Substitutions in a minibinder against a polymerase beta nucleotidyltransferase domain-containing protein

The target is a polymerase beta nucleotidyltransferase domain-containing protein from unclassified Rhodocyclales.

Target sequence: MADRLVWAFVYGSMAKGSDHAGSDIDLMLIGENLGYGDVVERLLPVEERLGRRINPTIYTPADWLAKTAAGNSFVLRVSEQDKINLIGGPPPEEPAHEQ

Starting binder: SNVLNLPGMPIDSERFRREVERFLRENGVPPEQIDIVMEVLEEYVRSGRDIAEVRDGLTVSIMRSPRVHIIVVEGDDFHLLIRVAR

Predicted complex (target, then binder):
Amino acid sequence: MADRLVWAFVYGSMAKGSDHAGSDIDLMLIGENLGYGDVVERLLPVEERLGRRINPTIYTPADWLAKTAAGNSFVLRVSEQDKINLIGGPPPEEPAHEQ
Amino acid sequence: SNVLNLPGMPIDSERFRREVERFLRENGVPPEQIDIVMEVLEEYVRSGRDIAEVRDGLTVSIMRSPRVHIIVVEGDDFHLLIRVAR
Repeated sequence: MADRLVWAFVYGSMAKGSDHAGSDIDLMLIGENLGYGDVVERLLPVEERLGRRINPTIYTPADWLAKTAAGNSFVLRVSEQDKINLIGGPPPEEPAHEQ
Repeated sequence: SNVLNLPGMPIDSERFRREVERFLRENGVPPEQIDIVMEVLEEYVRSGRDIAEVRDGLTVSIMRSPRVHIIVVEGDDFHLLIRVAR
């Protein structure tokens, strides 16, 4: 699954101050052909080992870029937070000028 | 929190419906969009097949893996995940 990831990072958890998910790990996964079913199943043994839940959010690179450009509130909040980078980096933006 | 993790309970139960509806309300999902989510959930339960629905900026995806059912609800300003043990 790592070979399909453009960007993976941990965000939120401690910074969000969530009462219900105080020890949860918020994980952003940006890549192609990622499915929630497969991702959640692969994370279950990691959760067990860590003693913490891992809460994934999955976007394609195109969807991440579109939501960022549109000013989507969730994506902007995540973009502005401190992150623990795991794999890769932000997808490249298309040129703003000429087409 | 933008995630709801539930222990095993029947997905066709009234208790599960109430938990999902409450979570959506607490996260600011409008009543008409909650109705859409519950319609999609009913179809998932009835058909036994993974399902995705897109309506006016709302995306509802419901799927299963060996150990969980997963509901993903996405709007313009929220991304919510519900998982329940099978």

All structures and binding effects here are computed, not measured.

1. Q: The binder takes alanine in place of Val3, glutamine in place of Val72, arginine in place of Glu74 and proline in place of Gly75. The valines rest on target Asn55 and Tyr36, while the other two only graze the target. How does this variant fare against the starting design, the initial template? A: It is predicted to fare far worse, with no reliable placement on the target. Weakening two nonpolar contacts may contribute.

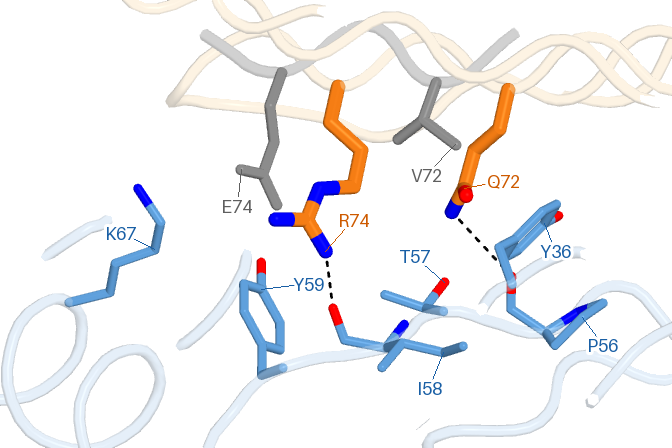
Arginine in place of Glu74 and glutamine in place of Val72, near target Tyr36, Tyr59 and Lys67, with old side chains gray, new ones orange and target residues blue. These views use one predicted model apiece and draw its polar contacts as dashes; the text goes by what most predictions agree on, which may be fewer bonds.

2. Q: Binder Arg67 forms a salt bridge with target Glu41, Ile70 and Leu81 lie against target Tyr36, and Asp77 hardly makes contact. What is the impact of lysine, glutamine, tyrosine and methionine in their respective places? A: Strongly negative, by prediction. No convincing complex emerges, though polar glutamine plausibly suits the greasy surface around target Tyr36 and Val40 poorly.

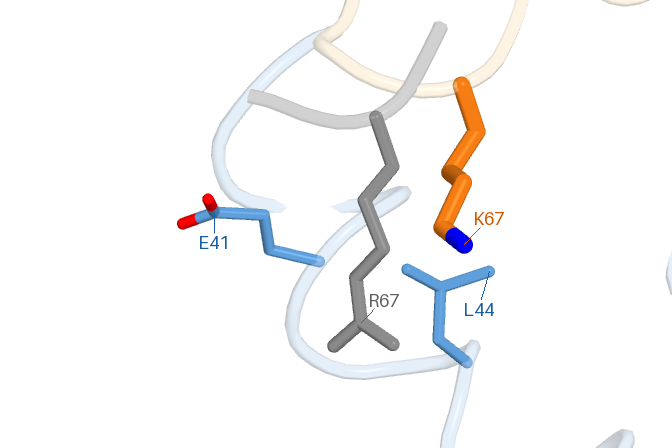
Lysine in place of Arg67, beside target Glu41 and Leu44.

3. Q: Verdict on phenylalanine in place of Val3, lysine in place of Pro66, asparagine in place of Glu74 and glutamate in place of Arg83? Val3 touches target Asn55, Pro66 touches Glu41, Glu74 grazes Tyr59 and Lys67, and Arg83 pairs with Glu47. A: Highly detrimental in the model. Phe3 reaches more of the target, but Glu83 puts a negative charge beside target Glu47, probably turning attraction into repulsion.

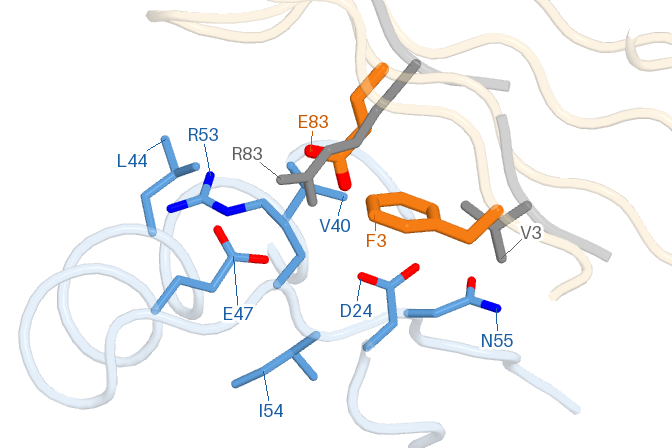
Glutamate in place of Arg83 and phenylalanine in place of Val3, near target Glu47, Arg53 and Asn55.

4. Q: Binder Ile70 and Val72 cover target Tyr36, while Asn2 and Val45 make little or no contact. Does a variant with valine, alanine, proline and leucine in their respective places outperform the template? A: No, it is predicted to underperform. The smaller side chains at 70 and 72 still reach Tyr36 but may cover it less well. Binder Asn5 also loses target Arg53, and binder His79 loses Thr57.

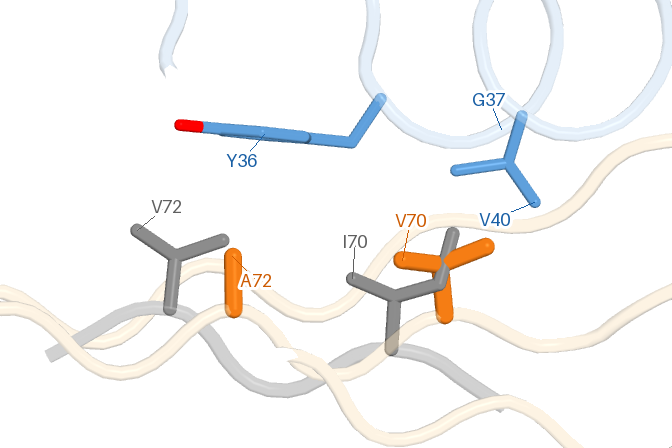
Valine in place of Ile70 and alanine in place of Val72, near target Tyr36 and Val40.

5. Q: Binder Asn5, on the first strand, rests on target Arg53, and loop residue Asp76 has a backbone hydrogen bond to target Asn72. Should glutamine in place of Asn5 and asparagine in place of Asp76 make binding worse? A: No, this variant is expected to bind better, and it becomes the template. Gln5 only brushes Arg53, but Asn76 hydrogen-bonds to target Asn72 and Ser73 and pairs its backbone with Ser73 and Phe74. A better anchored loop may explain the gain, although neither substitution is tested alone.

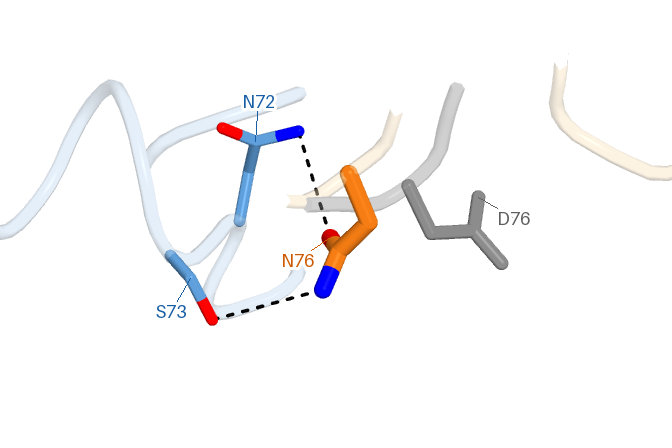
Asparagine in place of Asp76, beside target Asn72 and Ser73.

6. Q: Binder Ile11 is off the interface, and Val68 just reaches target Val40 and Glu41. Is lysine in place of Ile11 with phenylalanine in place of Val68 beneficial, detrimental or neutral? A: Neutral, by prediction, so the template stays. The ring settles on target Val40 and Leu44, a sensible hydrophobic match that brings no clear gain here.

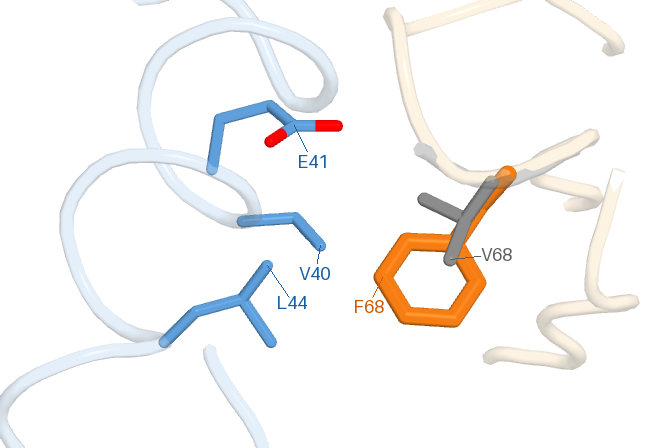
Phenylalanine in place of Val68, beside target Val40 and Leu44.

7. Q: Binder Ser1 hydrogen-bonds to target Asp24, Val72 touches Tyr36, His79 bonds to Tyr36 and Thr57, and Arg83 pairs with Glu47. How does a variant with lysine, glutamate, tyrosine and glutamate in their respective places fare? A: Far worse in the prediction, which finds no dependable pose. The glutamates are plausible culprits, one replacing a nonpolar contact and the other a favorable charge.

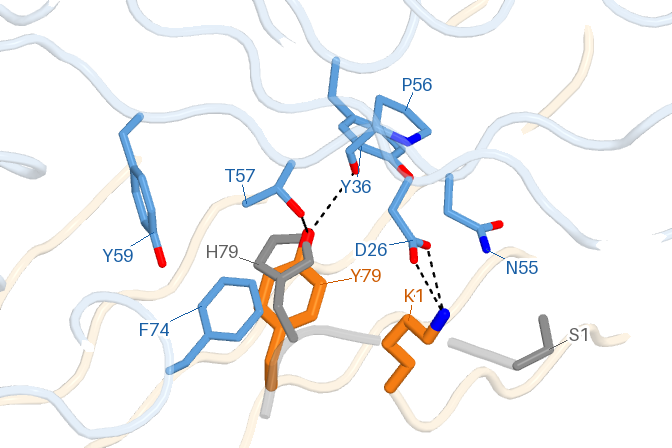
Tyrosine in place of His79 and lysine in place of Ser1, with target Asp26, Tyr36, Thr57 and Phe74.

8. Q: How do phenylalanine in place of Leu81 and lysine in place of Arg83 affect binding? On this binder strand, Leu81 sits against target Tyr36 and Pro56, and Arg83 engages Glu47 and the Ile54 backbone. A: The predicted impact is strongly negative, and the placement becomes uncertain. The ring may fit poorly, or lysine may lack arginine's reach and hydrogen-bonding capacity.

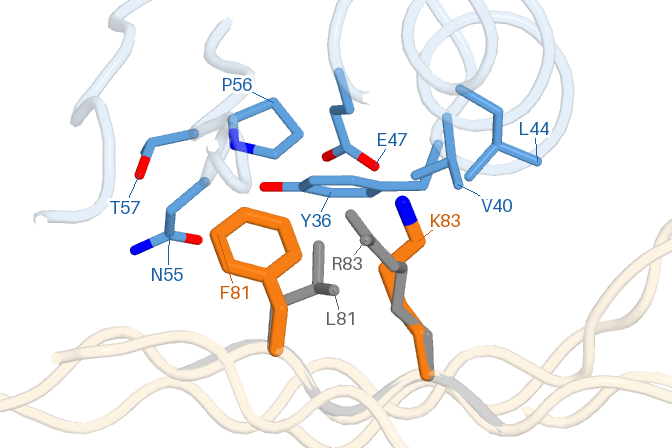
Lysine in place of Arg83 and phenylalanine in place of Leu81, overlaid on the template's pose near target Tyr36, Glu47 and Pro56.

9. Q: Verdict on isoleucine in place of Leu4 and phenylalanine in place of Arg67? Leu4 skims target Arg53, while Arg67 lies on Leu44 and holds Glu41 by a salt bridge and a backbone hydrogen bond. A: Highly detrimental, as modelled. Phe67 keeps the packing but neither polar link, and binder Asn76 loses its hydrogen bond to target Ser73. A nonpolar ring probably makes a poor neighbor for the Glu41 carboxylate.

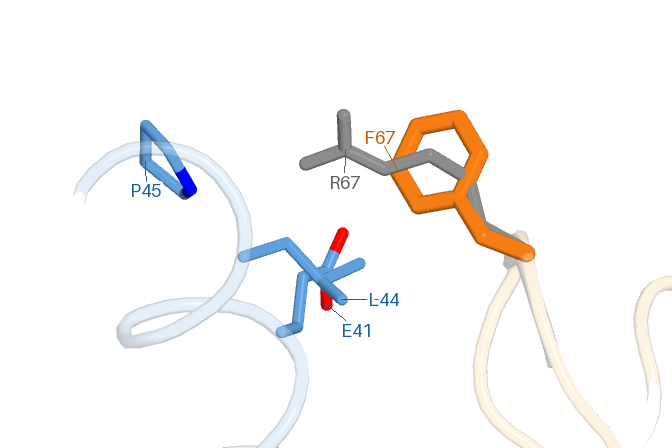
Phenylalanine in place of Arg67, beside target Glu41 and Leu44.

10. Q: Binder Asn2 and Val3 contact target Asn55, Asn76 bonds to Asn72 and Ser73, and Leu81 touches Tyr36 and Pro56. Do leucine, arginine, serine and alanine in their respective places outperform the template? A: No, the variant is predicted to fall far short. Arg3 gains a salt bridge to target Glu47 but approaches the like-charged Arg53. Ser76 keeps only the backbone pairing and Ala81 scarcely reaches Tyr36, losses that probably outweigh the new bridge.

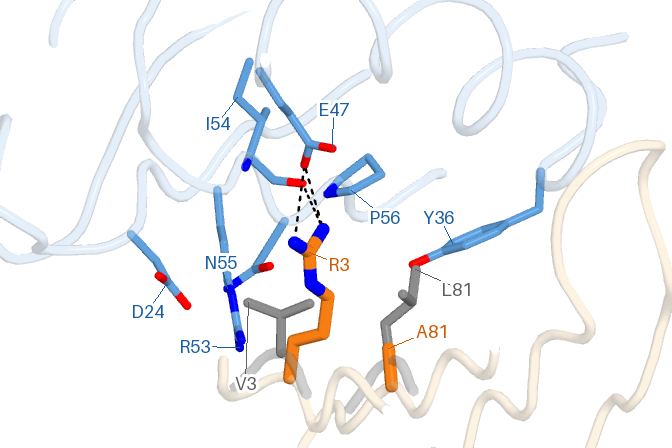
Arginine in place of Val3 and alanine in place of Leu81, near target Tyr36, Glu47 and Arg53.

11. Q: Binder Met63 leans on target Tyr36, and Asn76 bonds to target Asn72, Ser73 and Phe74. Should glutamine in place of each bind worse than the template? A: Yes, worse binding is expected. Gln63 keeps Tyr36 and adds a hydrogen bond to the target's Gly37 backbone, but Gln76 retains only a backbone link to Ser73. Its side chain may be too long for this site.

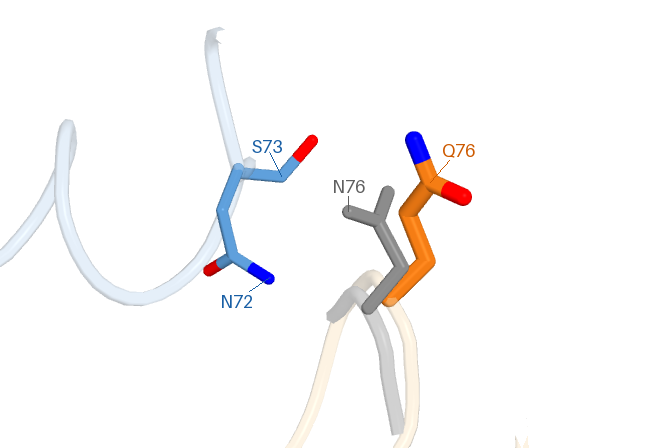
Glutamine in place of Asn76, beside target Asn72 and Ser73.

12. Q: Which label suits alanine in place of Arg15, isoleucine in place of Val45, aspartate in place of Asn76 and tyrosine in place of Phe78? Asn76 bonds to target Asn72 and Ser73, Phe78 grazes Phe74, and the two helix residues make no steady contact. A: Neutral in the model, and the template is kept. Tyr78 remains peripheral, while Asp76 bonds to both Asn72 and Ser73. Either short polar residue seems to serve, which cautions against crediting asparagine alone for the earlier gain.

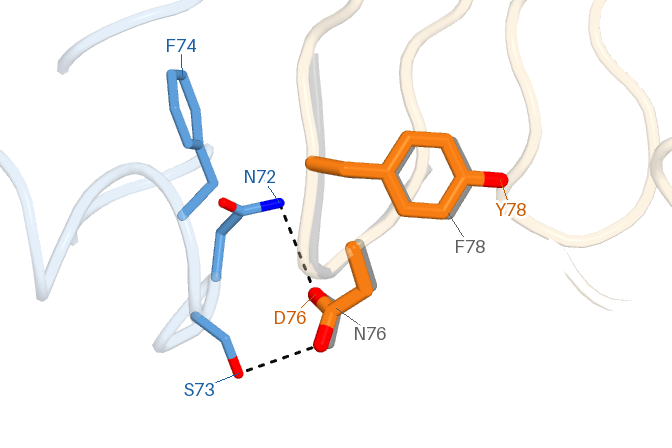
Aspartate in place of Asn76 and tyrosine in place of Phe78, near target Asn72, Ser73 and Phe74.

13. Q: Binder Met63 touches target Tyr36, Pro66 touches Glu41, Glu74 bonds to Tyr59, and Asn76 bonds to Asn72 and Ser73. How does a variant with aspartate, leucine, lysine and leucine in their respective places fare? A: Far worse, by prediction, with no trustworthy binding pose. Possible causes include a leucine side chain unable to hydrogen-bond at 76 and a positive charge at 74 near target Lys67.

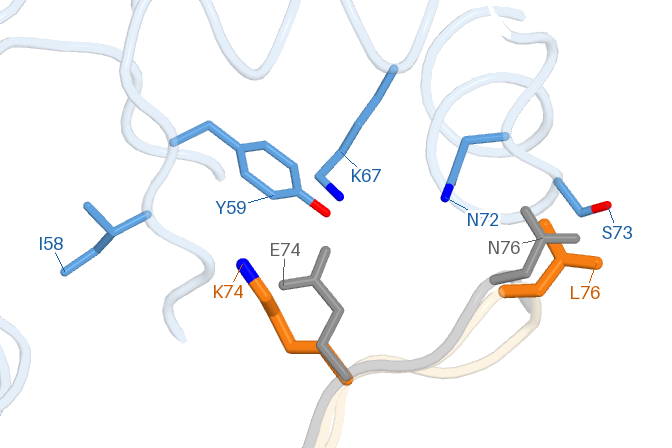
Leucine in place of Asn76 and lysine in place of Glu74, overlaid on the template's pose near target Tyr59, Lys67 and Asn72.

14. Q: What is the impact of alanine in place of Val37, glutamine in place of Ser61, phenylalanine in place of Val68 and valine in place of His79? The first two make no steady contact, Val68 skims target Val40, and His79 bonds to Tyr36 and Thr57 and touches Phe74. A: Positive, according to the prediction, and this becomes the template. Phe68 covers target Val40 and Leu44, Gln61 brushes Tyr36, and Val79 rests on Thr57 and Phe74, so the histidine's hydrogen bonds appear dispensable. Strand-favoring valine may help, but no substitution earns sole credit, and Phe68 brought no clear gain in variant 6.

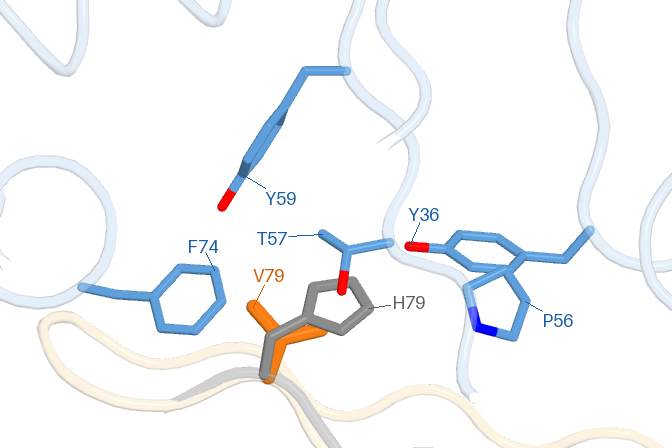
Valine in place of His79, near target Tyr36, Thr57 and Phe74.

15. Q: Binder Gln5 rests on target Arg53, Asp77 has a backbone bond to Arg77, Leu81 touches Tyr36 and Pro56, and Arg83 pairs with Glu47. Verdict on lysine, threonine, isoleucine and phenylalanine in their respective places? A: Predicted to be highly detrimental. Phe83 trades its salt bridge for packing on target Val40 and Pro56, and Ile81 loses Pro56. Lys5 picks up target Glu47 but sits near Arg53, so it is probably a poor stand-in for the arginine.

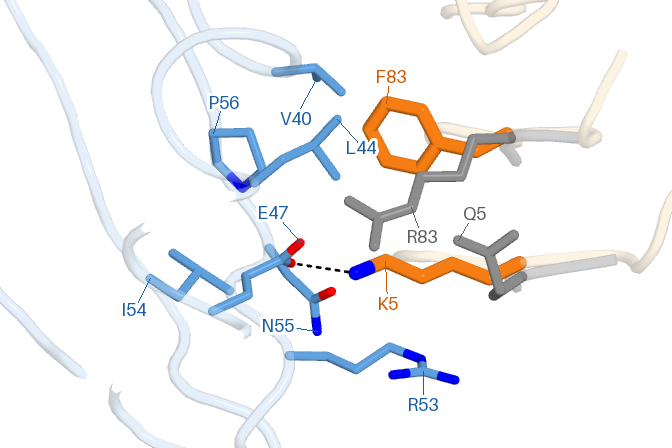
Phenylalanine in place of Arg83 and lysine in place of Gln5, near target Glu47, Arg53 and Pro56.

16. Q: Binder Arg67 and Phe68 together cover target Val40, Glu41 and Leu44, Asp77 bonds to Arg77, and Phe78 grazes Phe74. Do leucine, aspartate, serine and leucine in their respective places outperform the template? A: No, the modelled result is far worse. The binder shifts to another pose, where Leu67 and Asp68 meet target Arg53 and positions 77 and 78 lose contact. Aspartate likely suits the original hydrophobic patch poorly.

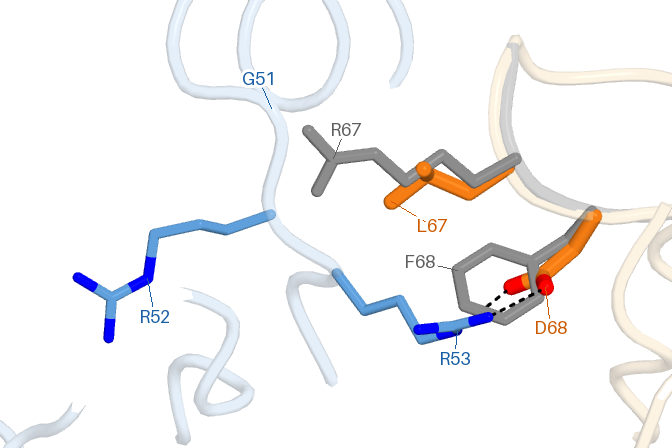
Leucine in place of Arg67 and aspartate in place of Phe68, near target Arg52 and Arg53, with the template overlaid on the variant's pose.

17. Q: Binder Gln5 touches target Arg53, Leu81 touches Tyr36 and Pro56, and Pro30 and Glu39 are off the interface. Should asparagine in place of Gln5 and Leu81, serine in place of Pro30 and aspartate in place of Glu39 weaken binding? A: Yes, weaker binding is predicted. Asn5 keeps Arg53, while Asn81 bonds to the Pro56 backbone but gives up the leucine's packing, probably a poor exchange.

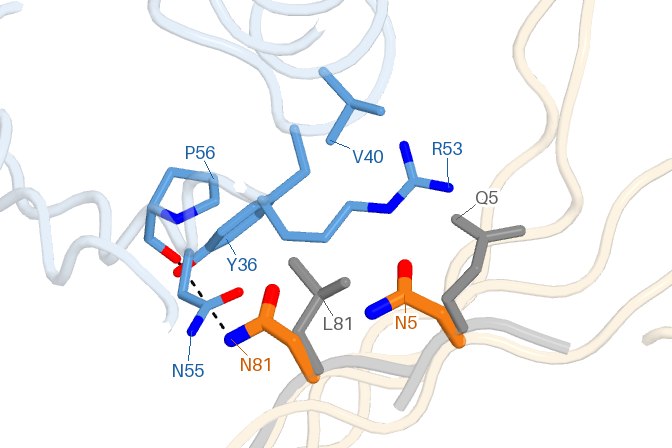
Asparagine in place of both Leu81 and Gln5, near target Tyr36, Arg53 and Pro56.

The best design is variant 14, predicted to bind far better than the start and in a well-defined pose. It carries Gln5 and Asn76 from variant 5, plus Ala37, Gln61, Phe68 and Val79.

Final binder: SNVLQLPGMPIDSERFRREVERFLRENGVPPEQIDIAMEVLEEYVRSGRDIAEVRDGLTVQIMRSPRFHIIVVEGNDFVLLIRVAR

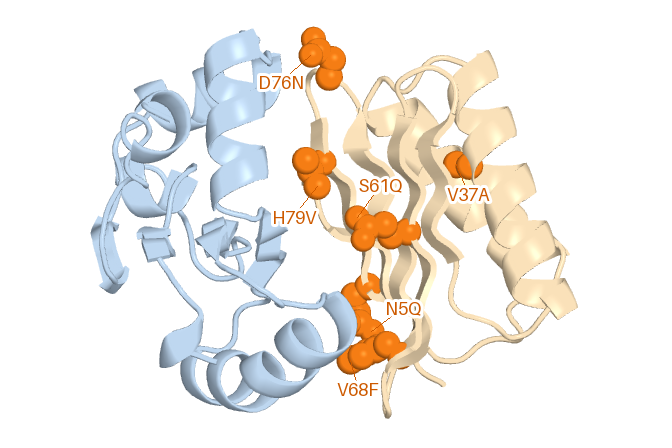
The whole final complex, with the target pale blue, the binder pale orange and side chains that differ from the start as orange spheres.

The predictions favor a nonpolar strand face, with binder Met63, Val72 and Leu81 on target Tyr36, Ile70 and Phe68 on Val40, and Val79 on Thr57 and Phe74. Around it, they favor binder Arg83 opposite target Glu47, Ser65 and Arg67 at Glu41, Glu74 by Tyr59 and Lys67, Val3 on Asn55, and asparagine or aspartate at 76 to bond with Asn72 and Ser73.

Since substitutions always come in groups, the warnings are inferences. The predictions argue against replacing binder Arg67, Leu81 or Arg83, even conservatively, against shrinking or charging the residues over target Tyr36, and against placing like charges beside target Glu47, Arg53 or Lys67.